A phenylalanine ring stands out among the mostly aliphatic and sulfur-containing side chains on one helical face of the target, an HTH arsR-type domain-containing protein from the Terrabacteria group.

Target sequence: MSKVTSVEFAKALADETRQKIMQACCCRGRAVNELVEEMGVSQPTVSHHLAILKEAGLVDVRHEGKQTFYTLNQSRMVACCGQLMVTFAPQEKATAAVSKVVA

Starting minibinder: DEEEAEEIVKIFKIMAAILKILLPMIGPDPEDEKELDAFLDLLAELEDNPDDEELREELRQAFPQIMPKQLPKAIAKLKKKKKKQ

Here is the predicted structure of the unmutated complex.
């Protein structure tokens, strides 16, 4: 998997529609047409957001016939969150607990 | 420093958003979702008033209540998936 910096990760998350797309993709593959219906925005808009997420390594892509399905990379999301906690809140009790489990 | 405070608020917003995105994996609970929404509302208010010491202290008290609850659940779920693979 490509390495993604904390800045690139933060930029990928800095859009409300993109966050909703990630939530919809959290636990199963979603086709573009499903996301268009659920988000209530145009297909070019959804495709634009998915490209950003793919480049950031936050979604996995699967091609089945002519359809493309996107699933959230759960491990990367958790790892990035834990890394942010360690980097920016190292002295919190919550950060210490996360460091034990992630390590 | 006002610039440092703004960055911290952005980081906490990102962390809360990550947890809200992961709620379906963790096991959705309306109270957990309410807590995360309240935390996000607090962060939005602090963005508008970055020098408000009362809001900063409220954030510092709320952060440990949310992160120790949700992020370990997500990590535990991922470790279980790894064992099954």

All structures and binding effects described here are computed, and none is measured. Each mutant is built from and compared with the reference, meaning the best design so far. The first reference is the starting minibinder, which the model cannot place on the target with confidence.

## Mutant 1: I18V

Our model estimates that I18V leaves binding about the same. The replacement removes one carbon from a side chain in the binder's first helix. Neither version docks reliably, so there are no contacts to compare, and the reference stays.

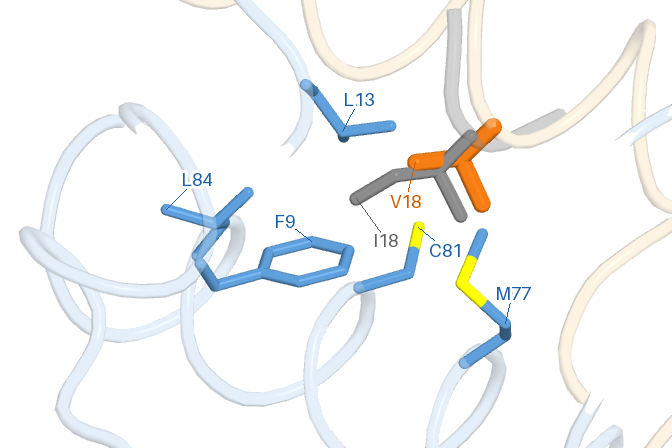
I18V near target Phe9, Leu13, Met77 and Cys81, with the old side chain in gray, the new one in orange and target residues in blue. These views use one predicted model apiece and draw its polar contacts as dashes; the text follows the consensus of the predictions, so the two can differ.

## Mutant 2: I21M

Were the binder to take on I21M, the predicted result would be a loss of binding. Methionine is longer and more flexible than isoleucine, but without a trustworthy pose the loss cannot be traced to a contact. Binder Ile21 stays.

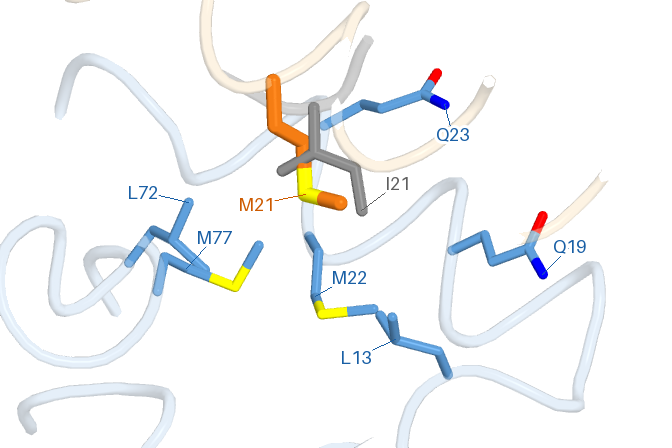
I21M near target Gln19, Met22 and Met77.

## Mutant 3: I75K

In terms of predicted binding, I75K is neither a gain nor a loss. It puts a positive charge in the binder's third helix, the placement remains uncertain, and the reference is unchanged.

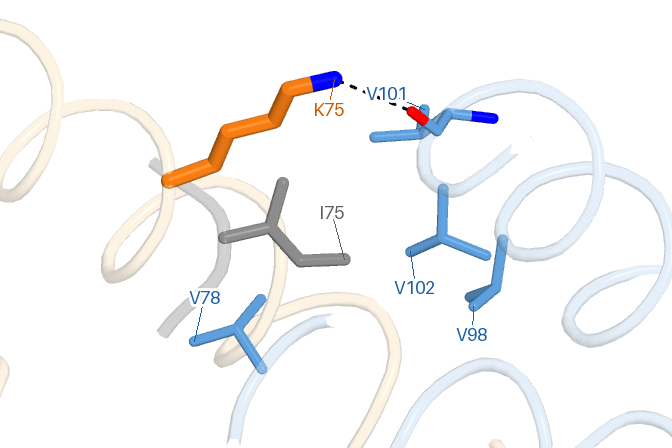
I75K near target Val78, Val98, Val101 and Val102.

## Mutant 4: P64L

Our model estimates that P64L greatly boosts binding. The binder now adopts a definite pose, with its Leu64 grazing target Met85, Ala89 and Glu92. Such light contact hardly explains so large a gain. Proline cannot donate a backbone hydrogen bond, so removing it may let the third helix take a shape that suits the target. This mutant becomes the reference.

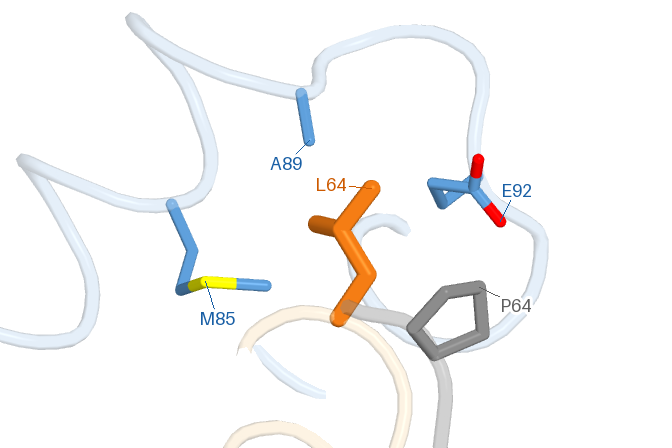
P64L beside target Met85, Ala89 and Glu92.

## Mutant 5: I75K on the new reference

Were the binder to take on I75K now, predicted binding would hardly change. Binder Ile75 rests against target Val78 and Val101, while lysine keeps only Val101. Its long hydrocarbon stem may supply enough of the packing. The replacement is not kept.

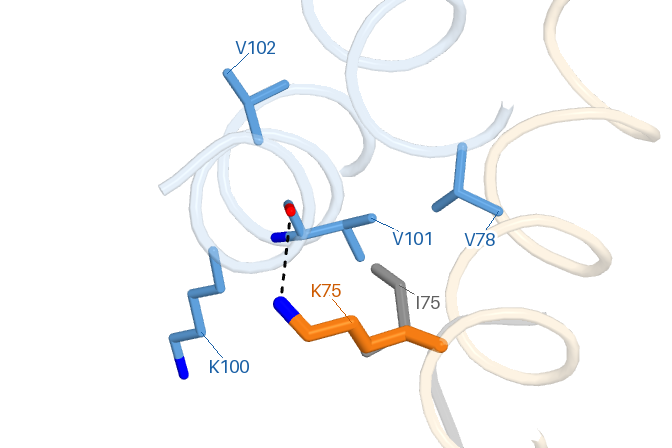
I75K beside target Val78, Lys100 and Val101.

## Mutant 6: M15F, P24L, F63L, I75K

In terms of predicted binding, combining M15F, P24L, F63L and I75K improves on the reference. Where binder Met15 met only target Phe88, the broader Phe15 also covers Leu84 and Met85. Binder Leu24 adds target Gln23 to the Cys26 contact that proline made, and position 63 shifts from target Met85 to Phe88. Binder Lys75 gives up target Val78 but hydrogen-bonds to the backbone of Val101.

Binder Ile11 and Phe12 also gather around target Phe88, although binder Met67 and Pro68 lose contacts. Fuller burial of that ring is a plausible benefit, but no single replacement can take the credit. All four are carried forward.

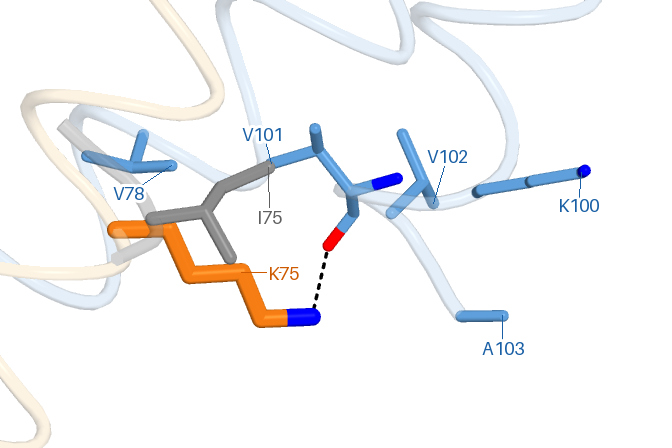
I75K, one of the four replacements, beside target Val78, Val101 and Val102.

## Mutant 7: F15I

Our model estimates that F15I diminishes binding. Binder Phe15 spans target Leu84, Met85 and Phe88, whereas isoleucine holds no lasting contact. New packing by binder Leu63 and Leu71 does not compensate. Hydrophobicity alone seems insufficient here: the patch probably needs the ring's reach and flat face. Phe15 stays.

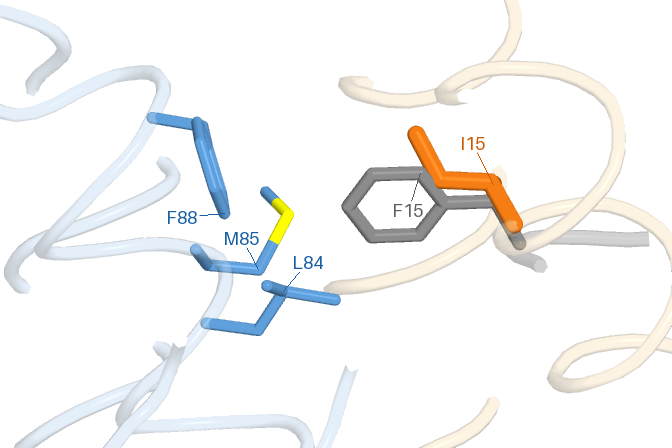
F15I facing target Leu84, Met85 and Phe88.

## Mutant 8: I18A

Were the binder to take on I18A, the predicted result would be better binding. Binder Ile18 presses against target Phe9, Leu13, Met77 and Cys81, while alanine only brushes the last three. Binder Ile14 loses target Ala14, but binder Leu22 now reaches target Cys81, and binder Met25 reaches target Met77.

The isoleucine may have propped the helices apart, so that a smaller side chain lets its neighbors settle. This mutant becomes the reference.

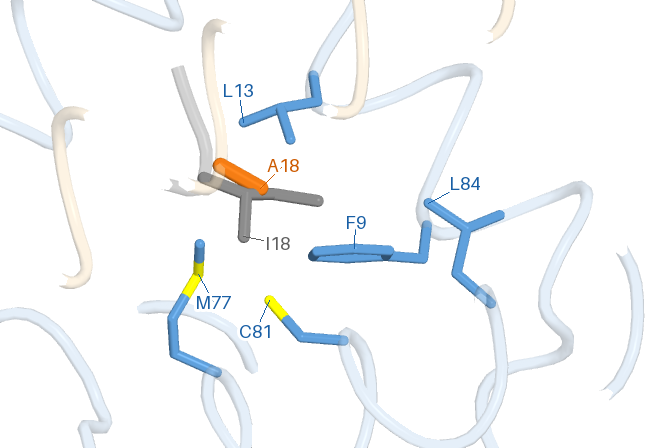
I18A facing target Phe9, Leu13, Met77 and Cys81.

## Mutant 9: L24P, I66L, M67F, K82E

In terms of predicted binding, the set L24P, I66L, M67F and K82E is a large step backward. Binder Pro24 loses target Gln23 and only skims Cys26 and Cys27. Binder Phe67 adds target Cys81 to its Met85 contact, Glu82 loses a faint touch on target Ser75, and position 66 has no steady partner either way.

Binder Phe12 and Arg60 also leave target Phe88, and Arg60 leaves Glu92. A helix disturbed by proline could contribute, but the causes are not separated. The reference stays.

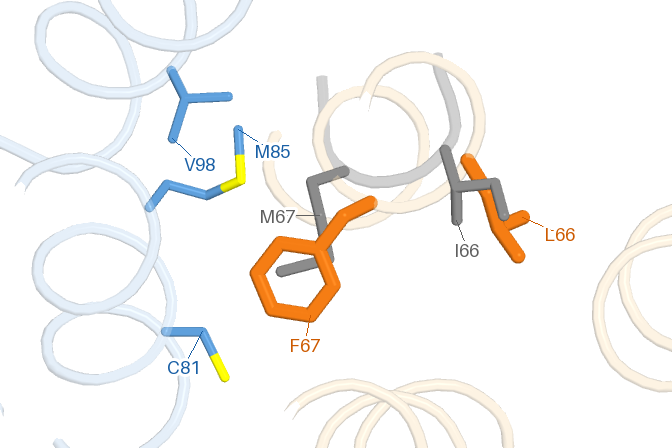
M67F and I66L near target Cys81, Met85 and Val98.

## Mutant 10: F12Y, L64A, L71E, L78Y

Our model estimates that F12Y, L64A, L71E and L78Y together sharply diminish binding. The binder no longer docks reliably. In the reference, its Phe12 meets target Phe88, its Leu64 meets Glu92 and Ala94, and its Leu78 meets Gln74, Ser75 and Val78.

Binder Leu71 lies among target Val78, Cys81 and Val98, where burying a charged glutamate should be costly. That makes L71E a likely suspect, though it is never tested alone. None of the four is kept.

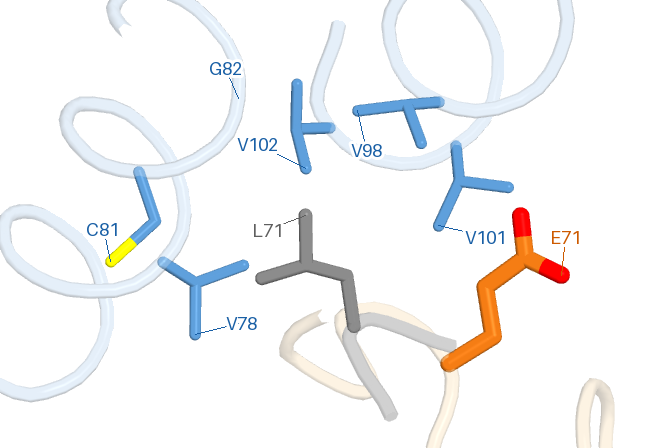
L71E, laid onto the reference's pose, among target Val78, Cys81 and Val98.

## Mutant 11: L24I, L64V, K75F, K82M

Were the binder to take on L24I, L64V, K75F and K82M, predicted binding would fall. Binder Ile24 keeps leucine's partners, and Val64 exchanges target Ala94 for Met85. Binder Phe75 gains target Val78 but forfeits the hydrogen bond to Val101, while Met82 drops the light touch on target Ser75.

Binder Met25 gains target Cys26, and binder Arg60 loses target Glu92. Lost polar contacts may matter, as may the lower helix preference of isoleucine and valine. The reference stays.

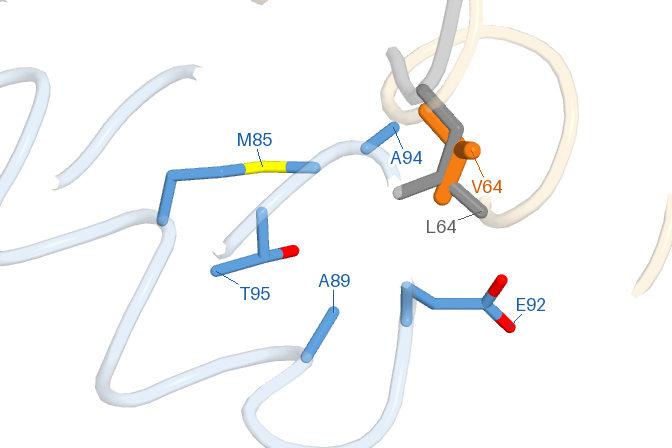
L64V beside target Met85, Glu92 and Ala94.

## Mutant 12: L71W

In terms of predicted binding, L71W is a step backward. Like leucine, tryptophan contacts target Val78 and Cys81. It adds Gly82 and a hydrogen bond to the backbone of Val78, but loses Val98. Binder Arg60, Pro68 and Pro72 also part from target Glu92, Val98 and Val101, respectively. The bulky ring probably pushes the third helix away, costing more than the hydrogen bond returns. It is not kept.

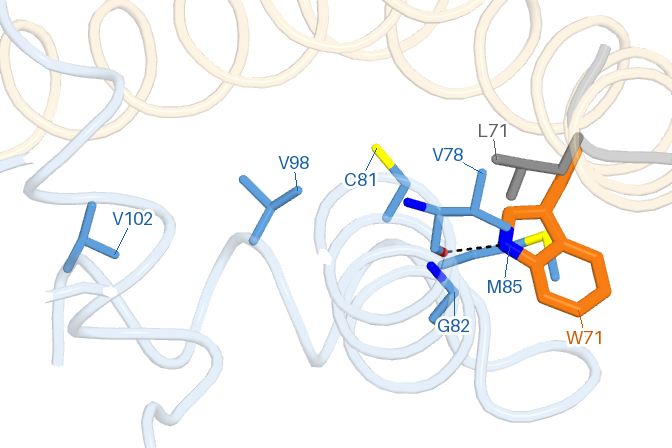
L71W among target Val78, Cys81, Gly82 and Val98.

## Mutant 13: I11M, L71I, P72L, A74N

Our model estimates that I11M, L71I, P72L and A74N together boost binding. Binder Met11 stays on target Phe88, and binder Leu72 stays on Val101. Binder Ile71 keeps target Cys81 and Val98 but releases Val78, which binder Asn74 covers more fully than alanine did.

Binder Met67 and Pro68 regain target Cys81 and Met85, respectively, while binder Phe12, Leu24 and Leu64 each lose some packing. Removing another proline may help the helix settle, but the gain belongs to the group. This mutant becomes the reference.

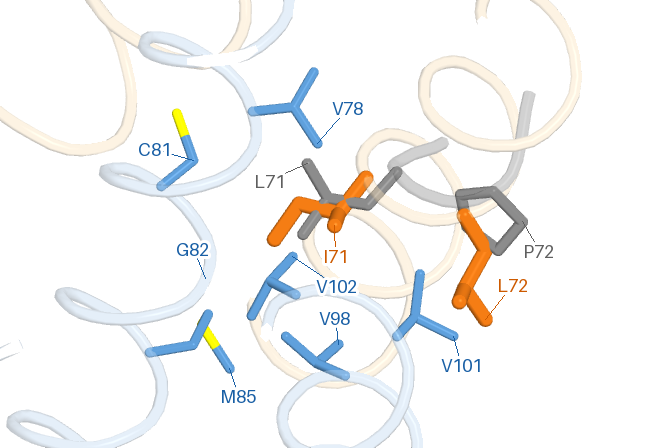
L71I and P72L near target Val78, Cys81, Val98 and Val101.

## Mutant 14: I14V, A17E, A18M, I21V

Were the binder to take on I14V, A17E, A18M and I21V, the predicted result would be a large loss of binding. Binder Val14 keeps target Ala10 and Leu13, but Glu17 loses target Leu13 and Val21 loses target Met22. Binder Met18 reaches target Phe9, Leu13, Met77, Cys81 and Leu84, while binder Met67 leaves Cys81.

Renewed crowding at position 18 would fit the result of I18A, although the new charge and shorter side chains may also hurt. The reference stays.

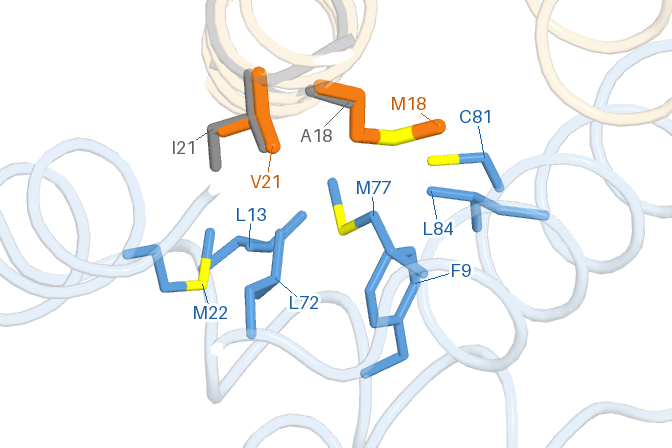
A18M and I21V facing target Leu13, Met22, Met77 and Cys81.

## Mutant 15: E2R

In terms of predicted binding, E2R is about level with the reference. Neither side chain, at the start of the binder's first helix, engages the target steadily, which probably explains why reversing the charge matters little. Binder Lys81 loses a hydrogen bond to target Gln74 without evident cost. The replacement is not kept.

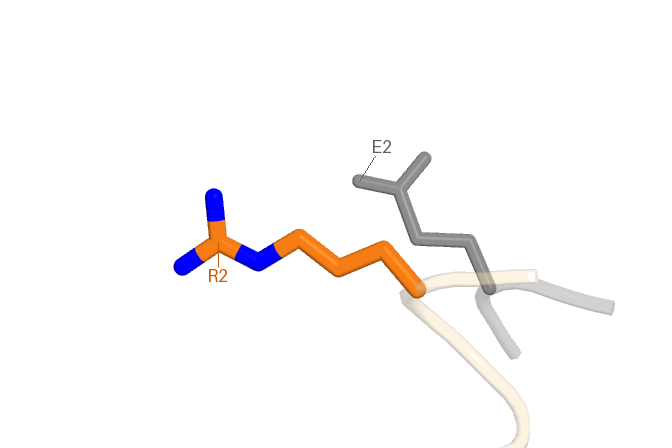
E2R, with no target residue close enough to be drawn.

## Mutant 16: F12T, L24T, L63I, L64R

Our model estimates that F12T, L24T, L63I and L64R together diminish binding. Binder Thr24 hydrogen-bonds to target Gln23 and touches Cys26. Binder Arg64 moves from target Glu92 to Gln91 and hydrogen-bonds to the backbone of Pro90.

However, binder positions 12 and 63 both let go of target Phe88, and binder Arg60 loses its salt bridge with target Glu92. The new hydrogen bonds apparently cannot repay these losses, and the reference stays.

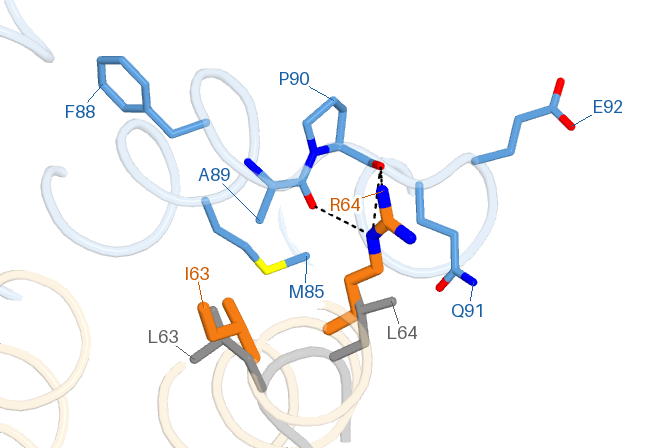
L64R and L63I near target Phe88, Pro90, Gln91 and Glu92.

## What this target wants

The best design is mutant 13, which has a confidently modelled interface and is predicted to bind far better than the start. It carries I11M, M15F, I18A, P24L, F63L, P64L, L71I, P72L, A74N and I75K.

Final sequence: DEEEAEEIVKMFKIFAAALKILLLMIGPDPEDEKELDAFLDLLAELEDNPDDEELREELRQALLQIMPKQILKNKAKLKKKKKKQ

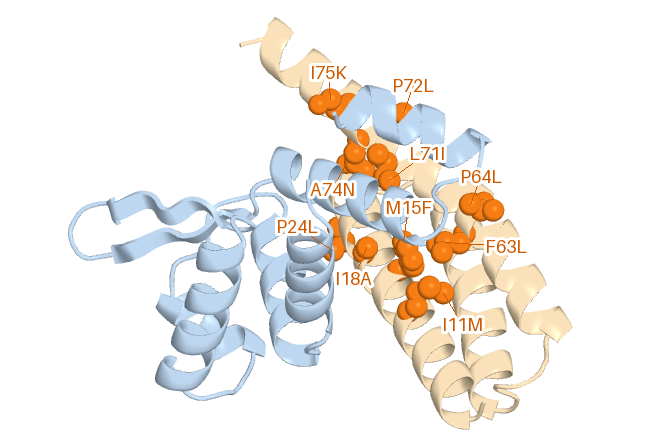
The final complex, with the target in pale blue, the binder in pale orange and side chains that differ from the start as orange spheres.

The predictions favor two binder helices lying closely against a largely hydrophobic face. Target Phe88 is surrounded by binder Met11, Phe15, Arg60 and Leu63, with the aromatic ring at position 15 best supported by a direct test. Along the first helix, the predictions favor a small residue at 18, flanked by hydrophobic Ile14, Ile21, Leu22 and Met25, which cover target Leu13, Met22, Met77 and Cys81.

In the third helix, they favor leucine over proline at 64 and a medium-sized aliphatic side chain at 71, against target Cys81 and Val98. Binder Met67 and Pro68 cover target Met85, while binder Leu72 and Lys75 meet target Val101. Polar contacts sit at the edges, notably the salt bridge from binder Arg60 to target Glu92.

The predictions argue against bulk at 18 or 71 and against losing the ring at 15. Less certainly, they also disfavor charge at 17 or 71, proline at 24, and hydrogen bonds gained at the expense of packing around target Phe88.